User: The target is the nonstructural protein from Microvirus sp., or possibly one domain of it.

Target sequence: MKLKLFVVYDAKTESYGVPFFRDFTANAIREWAEVASNKSDKQNQIAKFPADFNLFEIGSFEQATGSLEIYEAKYSLGLASEHVKQDLVPQN

Starting antibody Fv, with the heavy and light chains each numbered sequentially: VH: EVQLVESGGGLVQPGGSLRLSCAASGFSFFFYKMNWVRQAPGKGLEWVANIDGLSDSTYYVDSVRGRFTISRDNAKNSLYLQMNSLRAEDTAVYYCARGPSSFFAEDTDPFYYWGQGTLVTVSS VL: DIQMTQSPSTLSASVGDRVTITCRASQSISNYLAWYQQKPRKAPKLLIYKASTLESGVPSRFSGSGSGTEFTLTISSLQPDDFATYYCQQEYSYPWTFGGGTKVEIK

Backbone model:
């Protein structure tokens, strides 16, 4: 099975978070959208400042061979602000 | 609303085993490090263990290392503590507590949310 | 391990008094210190983090100060609801450690 490798970039600190694996890129994107949209969690800096954080896919790991591939360029999957689910309930 | 609900406490003999569970809701569980903190009756707080949400890296207080195993199931939003070779000094209320984000290695946020605890009594 | 020493262990005061609780770390922990309130048979509740940042919903009569090795929690005008045990906790390095607690008793 080929796992995909991801990082989050924080533009304000100009640094990357801890890399993590998912079995499909779509699962990482779904989790990204969930985290970006959870504004009720005061400790969630990604939802608080969603324009500061970018999700990248940076490589893959082949479980059958133990081979790790790092891409030559990081693939942006978008800012958290691009993944925020809109509020469908009228405000006020 | 963030909620943490512990279960699985009870009475157990010395040398026995017990498995604690913590059901989490109201937040993106995988995003946070999770902790167990205990309090012996009439005593202070003692941090026991934690587990990272992304890498499953674990840390333990020395008194439980080799006897307790912390684990998590992110798909079930659940935290576990497997306690083996229990001793009388393990008698305590065990709290589930949410730690800092797993995404950022330098994140040191405090224990912002706690469950109400589950009592473990180790007695003959 | 970083040892956290709290004093006093027990404190009696009247409603309206200014109360100060101290916490000393065995080495510098910068400002990585939290304060918790715990009432009997309840889980701890976060009051202050990063030494001086008041948690949302916590009354403004609570304040924290200090850095390095010396920290204080102050209640500017003690209220009946403030009867509880207070714990400091360092958030600097593993293992996370707590002070021994200060029980505040209201006369």
């Amino acid at each position: 099975m080929k796992l995909k490798l991801f990082v989050v970039y924080d533009a304000k600190t100009e640094s990357y978070g801890v890399p993590f694996f998912r079995d499909f890129t779509a699962n990482a994107i779904r989790e990204w959208a969930e985290v970006a949209s959870n504004k009720s969690d005061k400790q969630n800096q990604i939802a608080k400042f969603p324009a500061d954080f970018n999700l990248f896919e940076i490589g893959s790991f082949e479980q059958a061979t133990g081979s790790l591939e790092i891409y030559e360029a990081k693939y942006s999957l978008g800012l958290a602000s691009e993944h925020v689910k809109q509020d469908l309930v009228p405000q006020n | 609303e963030v909620q943490l609900v512990e279960s699985g406490g009870g009475l157990v003999q010395p040398g026995g085993s017990l498995r604690l569970s913590c059901a989490a809701s109201g937040f993106s569980f995988f995003f946070y490090k999770m902790n167990w903190v205990r309090q012996a009756p009439g005593k202070g707080l003692e941090w026991v263990a934690n587990i990272d949400g992304l890498s499953d890296s674990t840390y333990y207080v020395d008194s439980v290392r080799g006897r307790f195993t912390i684990s998590r199931d992110n798909a079930k939003n659940s935290l576990y503590l497997q306690m083996n070779s229990l001793r009388a000094e393990d008698t305590a209320v065990y709290y589930c507590a949410r730690g800092p984000s797993s995404f950022f290695a330098e994140d040191t946020d405090p224990f912002y949310y706690w469950g109400q605890g589950t009592l473990v009594t180790v007695s003959s | 391990d970083i040892q956290m020493t709290q004093s006093p262990s027990t404190l009696s005061a009247s409603v309206g008094d200014r109360v100060t609780i101290t916490c000393r770390a065995s080495q510098s922990i910068s400002n990585y210190l939290a304060w918790y309130q715990q009432k009997p048979r309840k889980a701890p509740k976060l009051l202050i983090y990063k030494a001086s940042t008041l948690e949302s919903g916590v009354p403004s009569r609570f304040s924290g100060s200090g850095s390095g090795t010396e920290f204080t929690l102050t209640i500017s005008s003690l209220q009946p609801d403030d009867f509880a045990t207070y714990y400091c906790q360092q958030e600097y390095s593993y293992p996370w450690t707590f002070g021994g607690g200060t029980k505040v008793e209201i006369k």

Expert: All structures and binding outcomes here are computed predictions, and none is measured in an assay.

User: Is the heavy L54Y, Y112H variant a stronger binder than the starting design?

Expert: No, it's predicted to be weaker. It puts a phenol in CDR-H2 and an imidazole in CDR-H3, but neither design is placed reliably on the target, so contacts can't explain the drop.

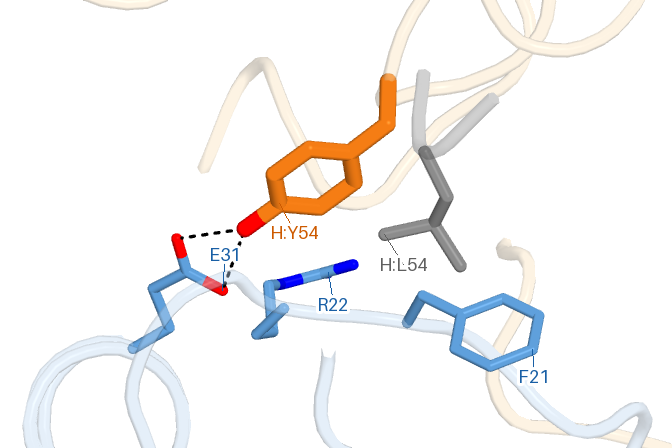
Heavy L54Y near target F21, R22 and E31, with the old binder overlaid on the new pose, the old side chain gray, the new one orange and target residues blue. Dashes in these pictures mark polar contacts in a single prediction; some don't hold up in repeat predictions, and the text doesn't count them.

User: Should I expect heavy R98I with Y112Q to leave binding intact, or change it?

Expert: Change it, for the worse, by the prediction. CDR-H3 loses a positive charge and an aromatic ring, and the binding position stays uncertain.

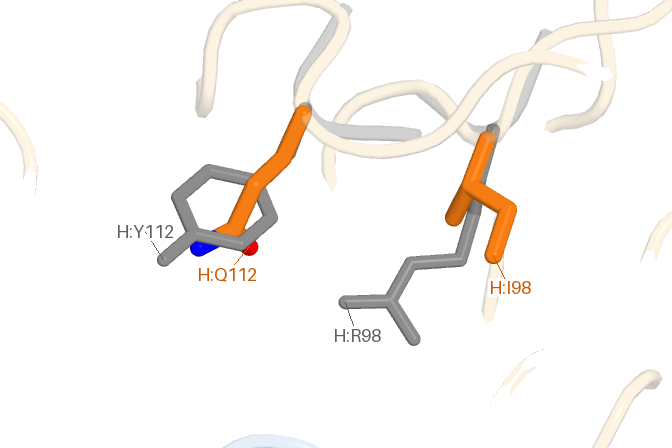
Heavy R98I and Y112Q, with the old binder overlaid on the new pose and no target residue near enough to draw.

User: Can the heavy D109Q, Y112N variant out-bind the starting design?

Expert: No, it's predicted to fall short. Neutral amides replace an acid and a ring in CDR-H3, again with no dependable interface to interpret.

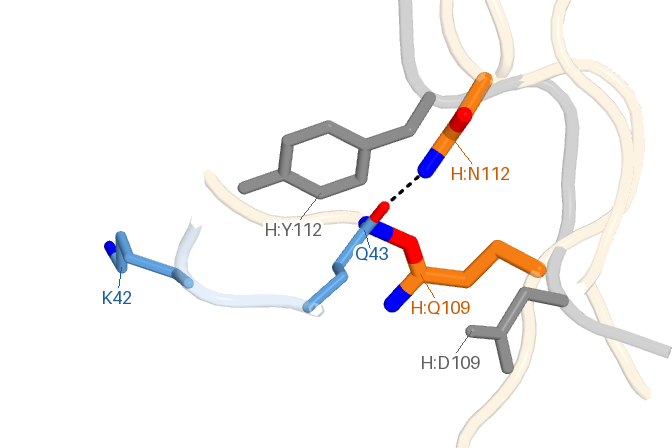
Heavy D109Q and Y112N beside target K42 and Q43.

User: Is the heavy S28E, F31L variant a stronger binder?

Expert: No, its computed binding is weaker. Adding an acid and removing a ring in CDR-H1 leaves the placement unresolved, so the starting design remains the parent.

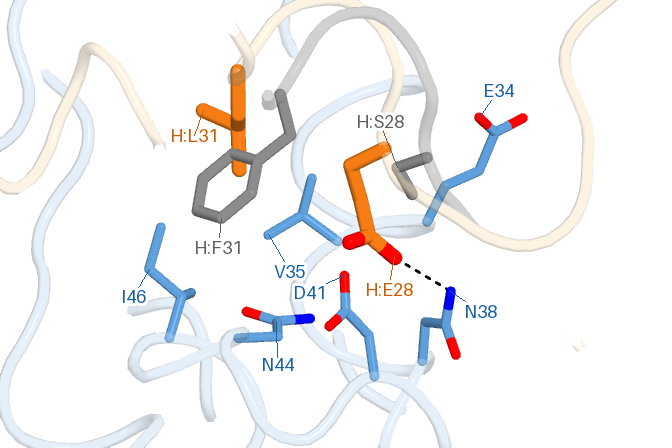
Heavy S28E and F31L near target E34, V35, N38 and N44.

User: Should I expect heavy S28L with F31Y to leave binding intact, or change it?

Expert: Change it, for the better, and the prediction now gives a well-defined complex. Heavy L28 rests against target E34 and V35 in a helix and N38 in a loop. Heavy Y31 touches target V35 and N44 and hydrogen-bonds to the Q45 backbone. Leucine offers more nonpolar surface than serine, and tyrosine adds a hydroxyl to the ring, so either may help. This variant becomes the parent.

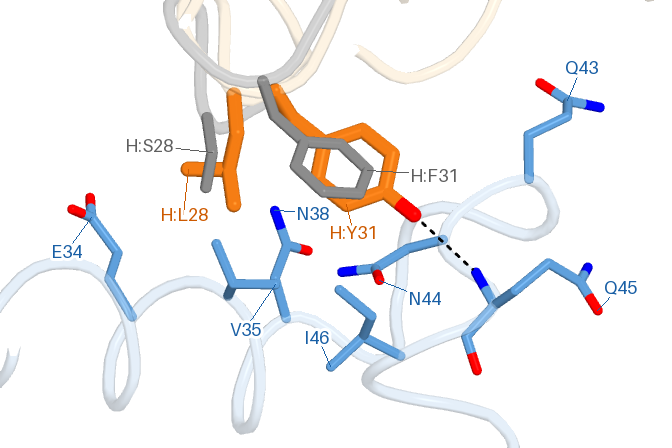
Heavy S28L and F31Y with target E34, V35, N38, N44 and Q45.

User: Can the heavy L28H, Y113F variant out-bind the parent?

Expert: No, it's predicted to fall far short, and the defined pose is lost. Heavy L28 covered target E34, V35 and N38, while heavy Y113 in CDR-H3 only grazed target Q43. A polar ring may suit the valine poorly, though the missing tyrosine hydroxyl could also matter.

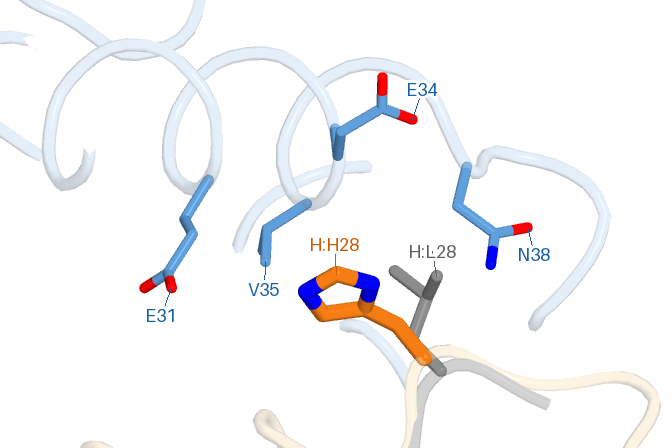
Heavy L28H near target E31, E34, V35 and N38.

User: Is the heavy Y31L, A105M variant a stronger binder?

Expert: No, it's modelled as much weaker, with no reliable placement. Leucine can't reproduce heavy Y31's ring against target V35 and N44, or a hydroxyl's hydrogen bonding. Heavy A105 in CDR-H3 only brushed target G17 and V18, and the longer methionine might crowd that loop.

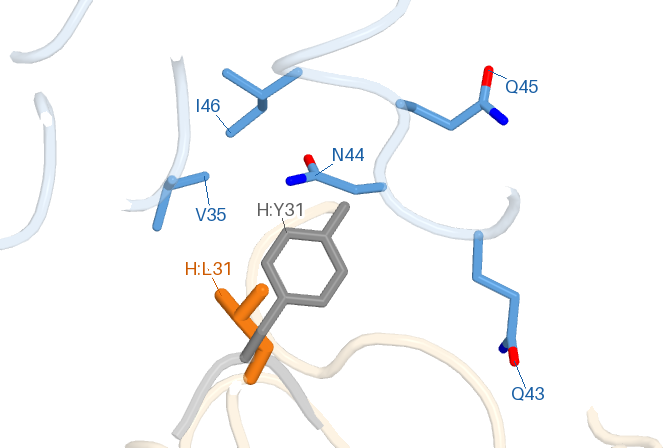
Heavy Y31L near target V35, N44 and Q45.

User: Should I expect heavy L28R with F30V to leave binding intact, or change it?

Expert: Change it, greatly for the worse, and the predicted pose becomes uncertain. Heavy F30 lay against target E31 and V35, sharing that valine with heavy L28. A charged side chain and a smaller one probably cover it less well, even with target acids near the arginine.

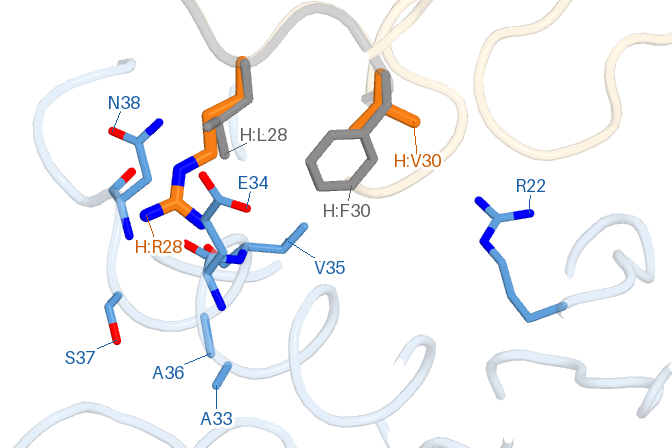
Heavy L28R and F30V, overlaid on the parent's pose, near target E34, V35 and N38.

User: Can the heavy F30M, Y32P variant out-bind the parent?

Expert: No, computed binding falls far short, with no settled pose. Heavy F30's ring leaves target E31 and V35, and heavy Y32's packing and hydrogen bond with target D41 go too. Proline has no hydrogen-bond donor and may also reshape CDR-H1.

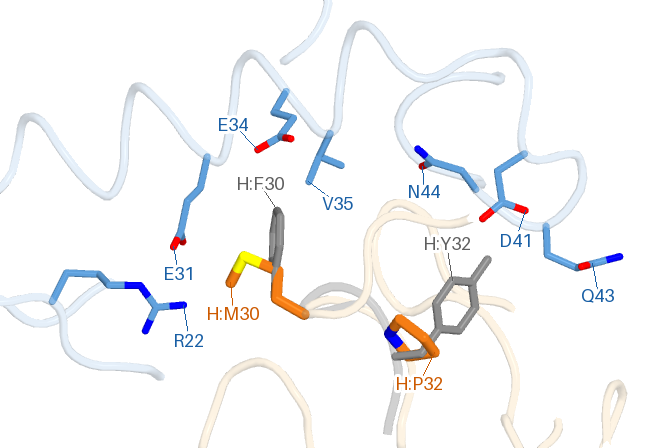
Heavy F30M and Y32P, overlaid on the parent's pose, near target E31, V35 and D41.

User: Is the heavy L54W, F104H variant a stronger binder?

Expert: No, it's predicted to be weaker and can't be placed with confidence. Heavy L54 touched target F20, with its backbone hydrogen-bonded to R22, and heavy F104 sat against target Q45, I46 and F53. Tryptophan may be too bulky for the first site, or histidine too polar for the second.

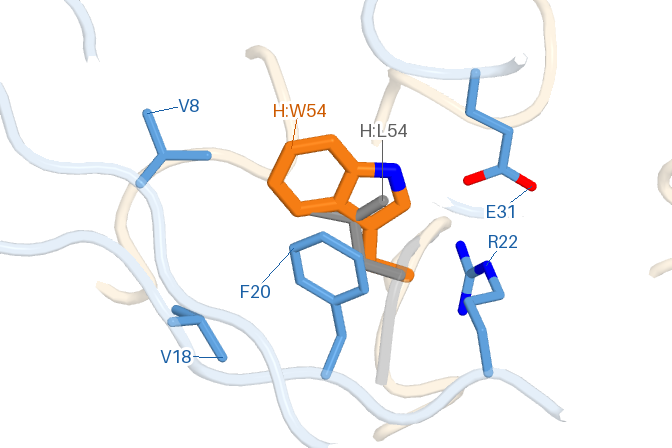
Heavy L54W near target V18, F20 and R22.

User: Should I expect heavy S55Q with A105P to leave binding intact, or change it?

Expert: Change it, for the better, according to the model. Heavy S55 in CDR-H2 only skimmed target V18, P19 and F20, whereas the longer glutamine lies against F20 in a strand. Heavy P105 turns alanine's faint contact with target G17 and V18 into real packing, and may stiffen CDR-H3. Heavy F103 also gains contact with target F20. The gain belongs to the pair, and this variant becomes the parent.

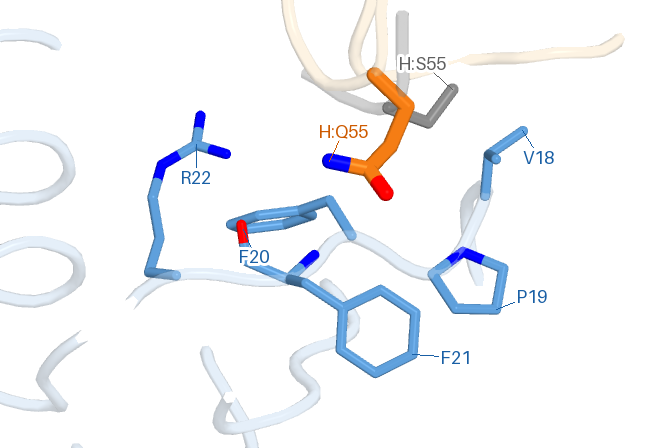
Heavy S55Q near target V18, P19, F20 and F21.

User: Can the heavy F103M, F104I variant out-bind the parent?

Expert: Yes, it's predicted to. At heavy 103, methionine keeps target V8, V35 and I46 and exchanges F20 for W32. At heavy 104, isoleucine keeps target I46 and F53 and adds Q45. Heavy P105 gives up target V18 but gains D10, S15 and Y16, while heavy Y31 loses its bond to the target Q45 backbone.

A flexible chain and a compact branched one may fit this hydrophobic patch better than two rigid rings. Both carry forward into the new parent.

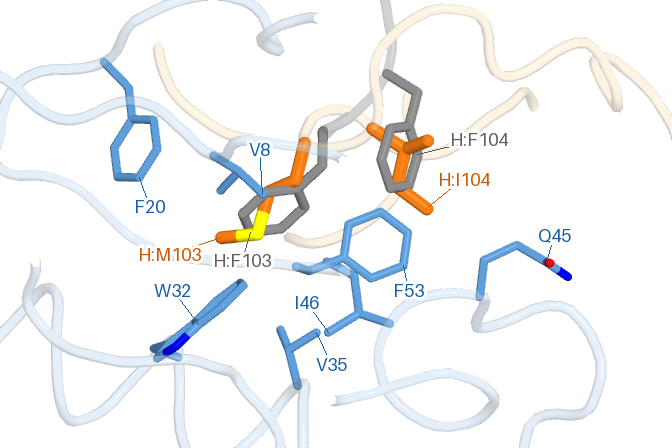
Heavy F103M and F104I among target V8, W32, V35, I46 and F53.

User: Is the heavy L54F, light E55S variant a stronger binder?

Expert: No, it's predicted to bind about as well. Heavy F54 keeps target F20 and adds V18, but lacks the backbone bond to R22. Light S55 in CDR-L2 loses glutamate's hydrogen bond to target Q43. Heavy L28 moves from target V35 and N38 toward E31, while heavy V2 and G26 pick up target D41 and N38. Gains and losses may cancel, and the parent stays.

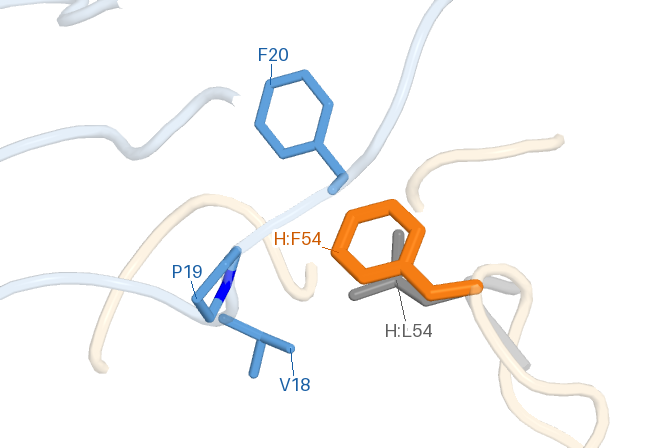
Heavy L54F near target V18, P19 and F20, with the old binder overlaid on the new pose.

User: Should I expect heavy Q55W with Y112H to leave binding intact, or change it?

Expert: Change it, much for the worse, in the prediction. In the parent, heavy Q55 touches target F20 and F21 and hydrogen-bonds to the F21 backbone. Tryptophan still touches F21, but loses F20 and bonds to the P19 backbone instead. Heavy H112 stays against target Q43 and adds a hydrogen bond.

Despite some new contacts elsewhere, heavy L28, F30 and Y31 lose target N38, V35 and I46, respectively. The bulky indole may disturb the fit, but neither substitution is isolated.

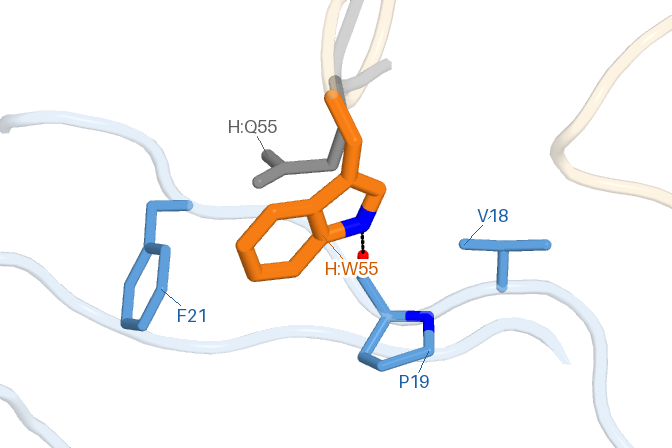
Heavy Q55W near target V18, P19 and F21, with the old binder overlaid on the new pose.

User: Can the heavy Y32D, E106R variant out-bind the parent?

Expert: No, it's predicted to fall far short. Heavy Y32 hydrogen-bonded to target D41, whereas aspartate makes no lasting contact and could be repelled by that acid. Heavy 106 has no stable contact with either charge. The binder shifts, and heavy L28, F30 and Y31 again lose target N38, V35 and I46.

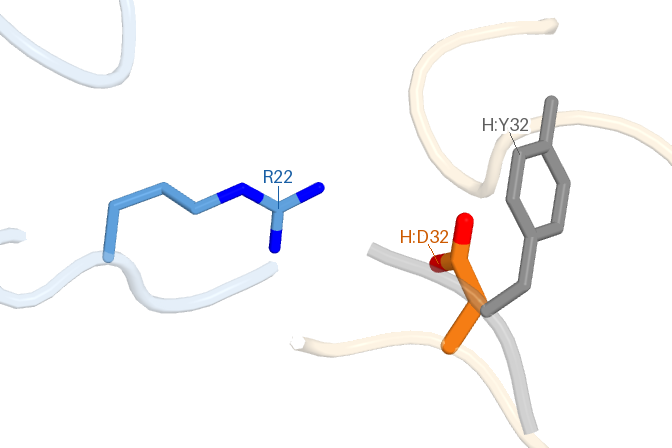
Heavy Y32D near target R22, with the old binder overlaid on the new pose.

User: Which design is best overall, and what does this target want?

Expert: The best carries heavy S28L, F31Y, S55Q, F103M, F104I and A105P. It has a confidently modelled interface and is predicted to bind far better than the start.

Its sequence: VH: EVQLVESGGGLVQPGGSLRLSCAASGFLFFYYKMNWVRQAPGKGLEWVANIDGLQDSTYYVDSVRGRFTISRDNAKNSLYLQMNSLRAEDTAVYYCARGPSSMIPEDTDPFYYWGQGTLVTVSS VL: DIQMTQSPSTLSASVGDRVTITCRASQSISNYLAWYQQKPRKAPKLLIYKASTLESGVPSRFSGSGSGTEFTLTISSLQPDDFATYYCQQEYSYPWTFGGGTKVEIK

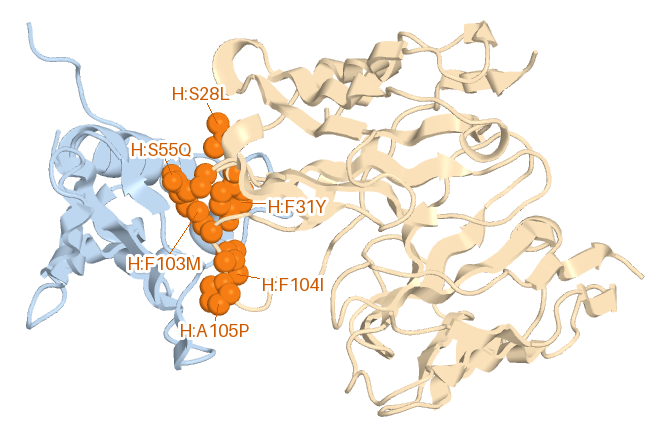
The final complex, with the target pale blue, the binder pale orange and the side chains that differ from the start as orange spheres.

The predictions favor a hydrophobic center: flexible methionine at heavy 103 against target V8, W32, V35 and I46, branched isoleucine at heavy 104 against I46 and F53, and proline at heavy 105 against D10 and S15 through G17. In CDR-H1, they favor leucine at 28 and aromatics at 30 and 31 around target V35, with heavy Y31 hydrogen-bonding to target N44. Target F20 and F21 suit leucine or perhaps phenylalanine at heavy 54, and a slender hydrogen-bonding glutamine at heavy 55.

Target D41 takes a hydrogen bond from heavy Y32 and a salt bridge from heavy R98. Target Q43 meets heavy Y112 and light E55, though the latter may be dispensable.

Since substitutions come in pairs, the cautions are inferences. The predictions disfavor charged or polar residues at heavy 28, removing the rings at heavy 30 to 32, tryptophan at heavy 54 or 55, histidine at heavy 104, and an acid facing target D41.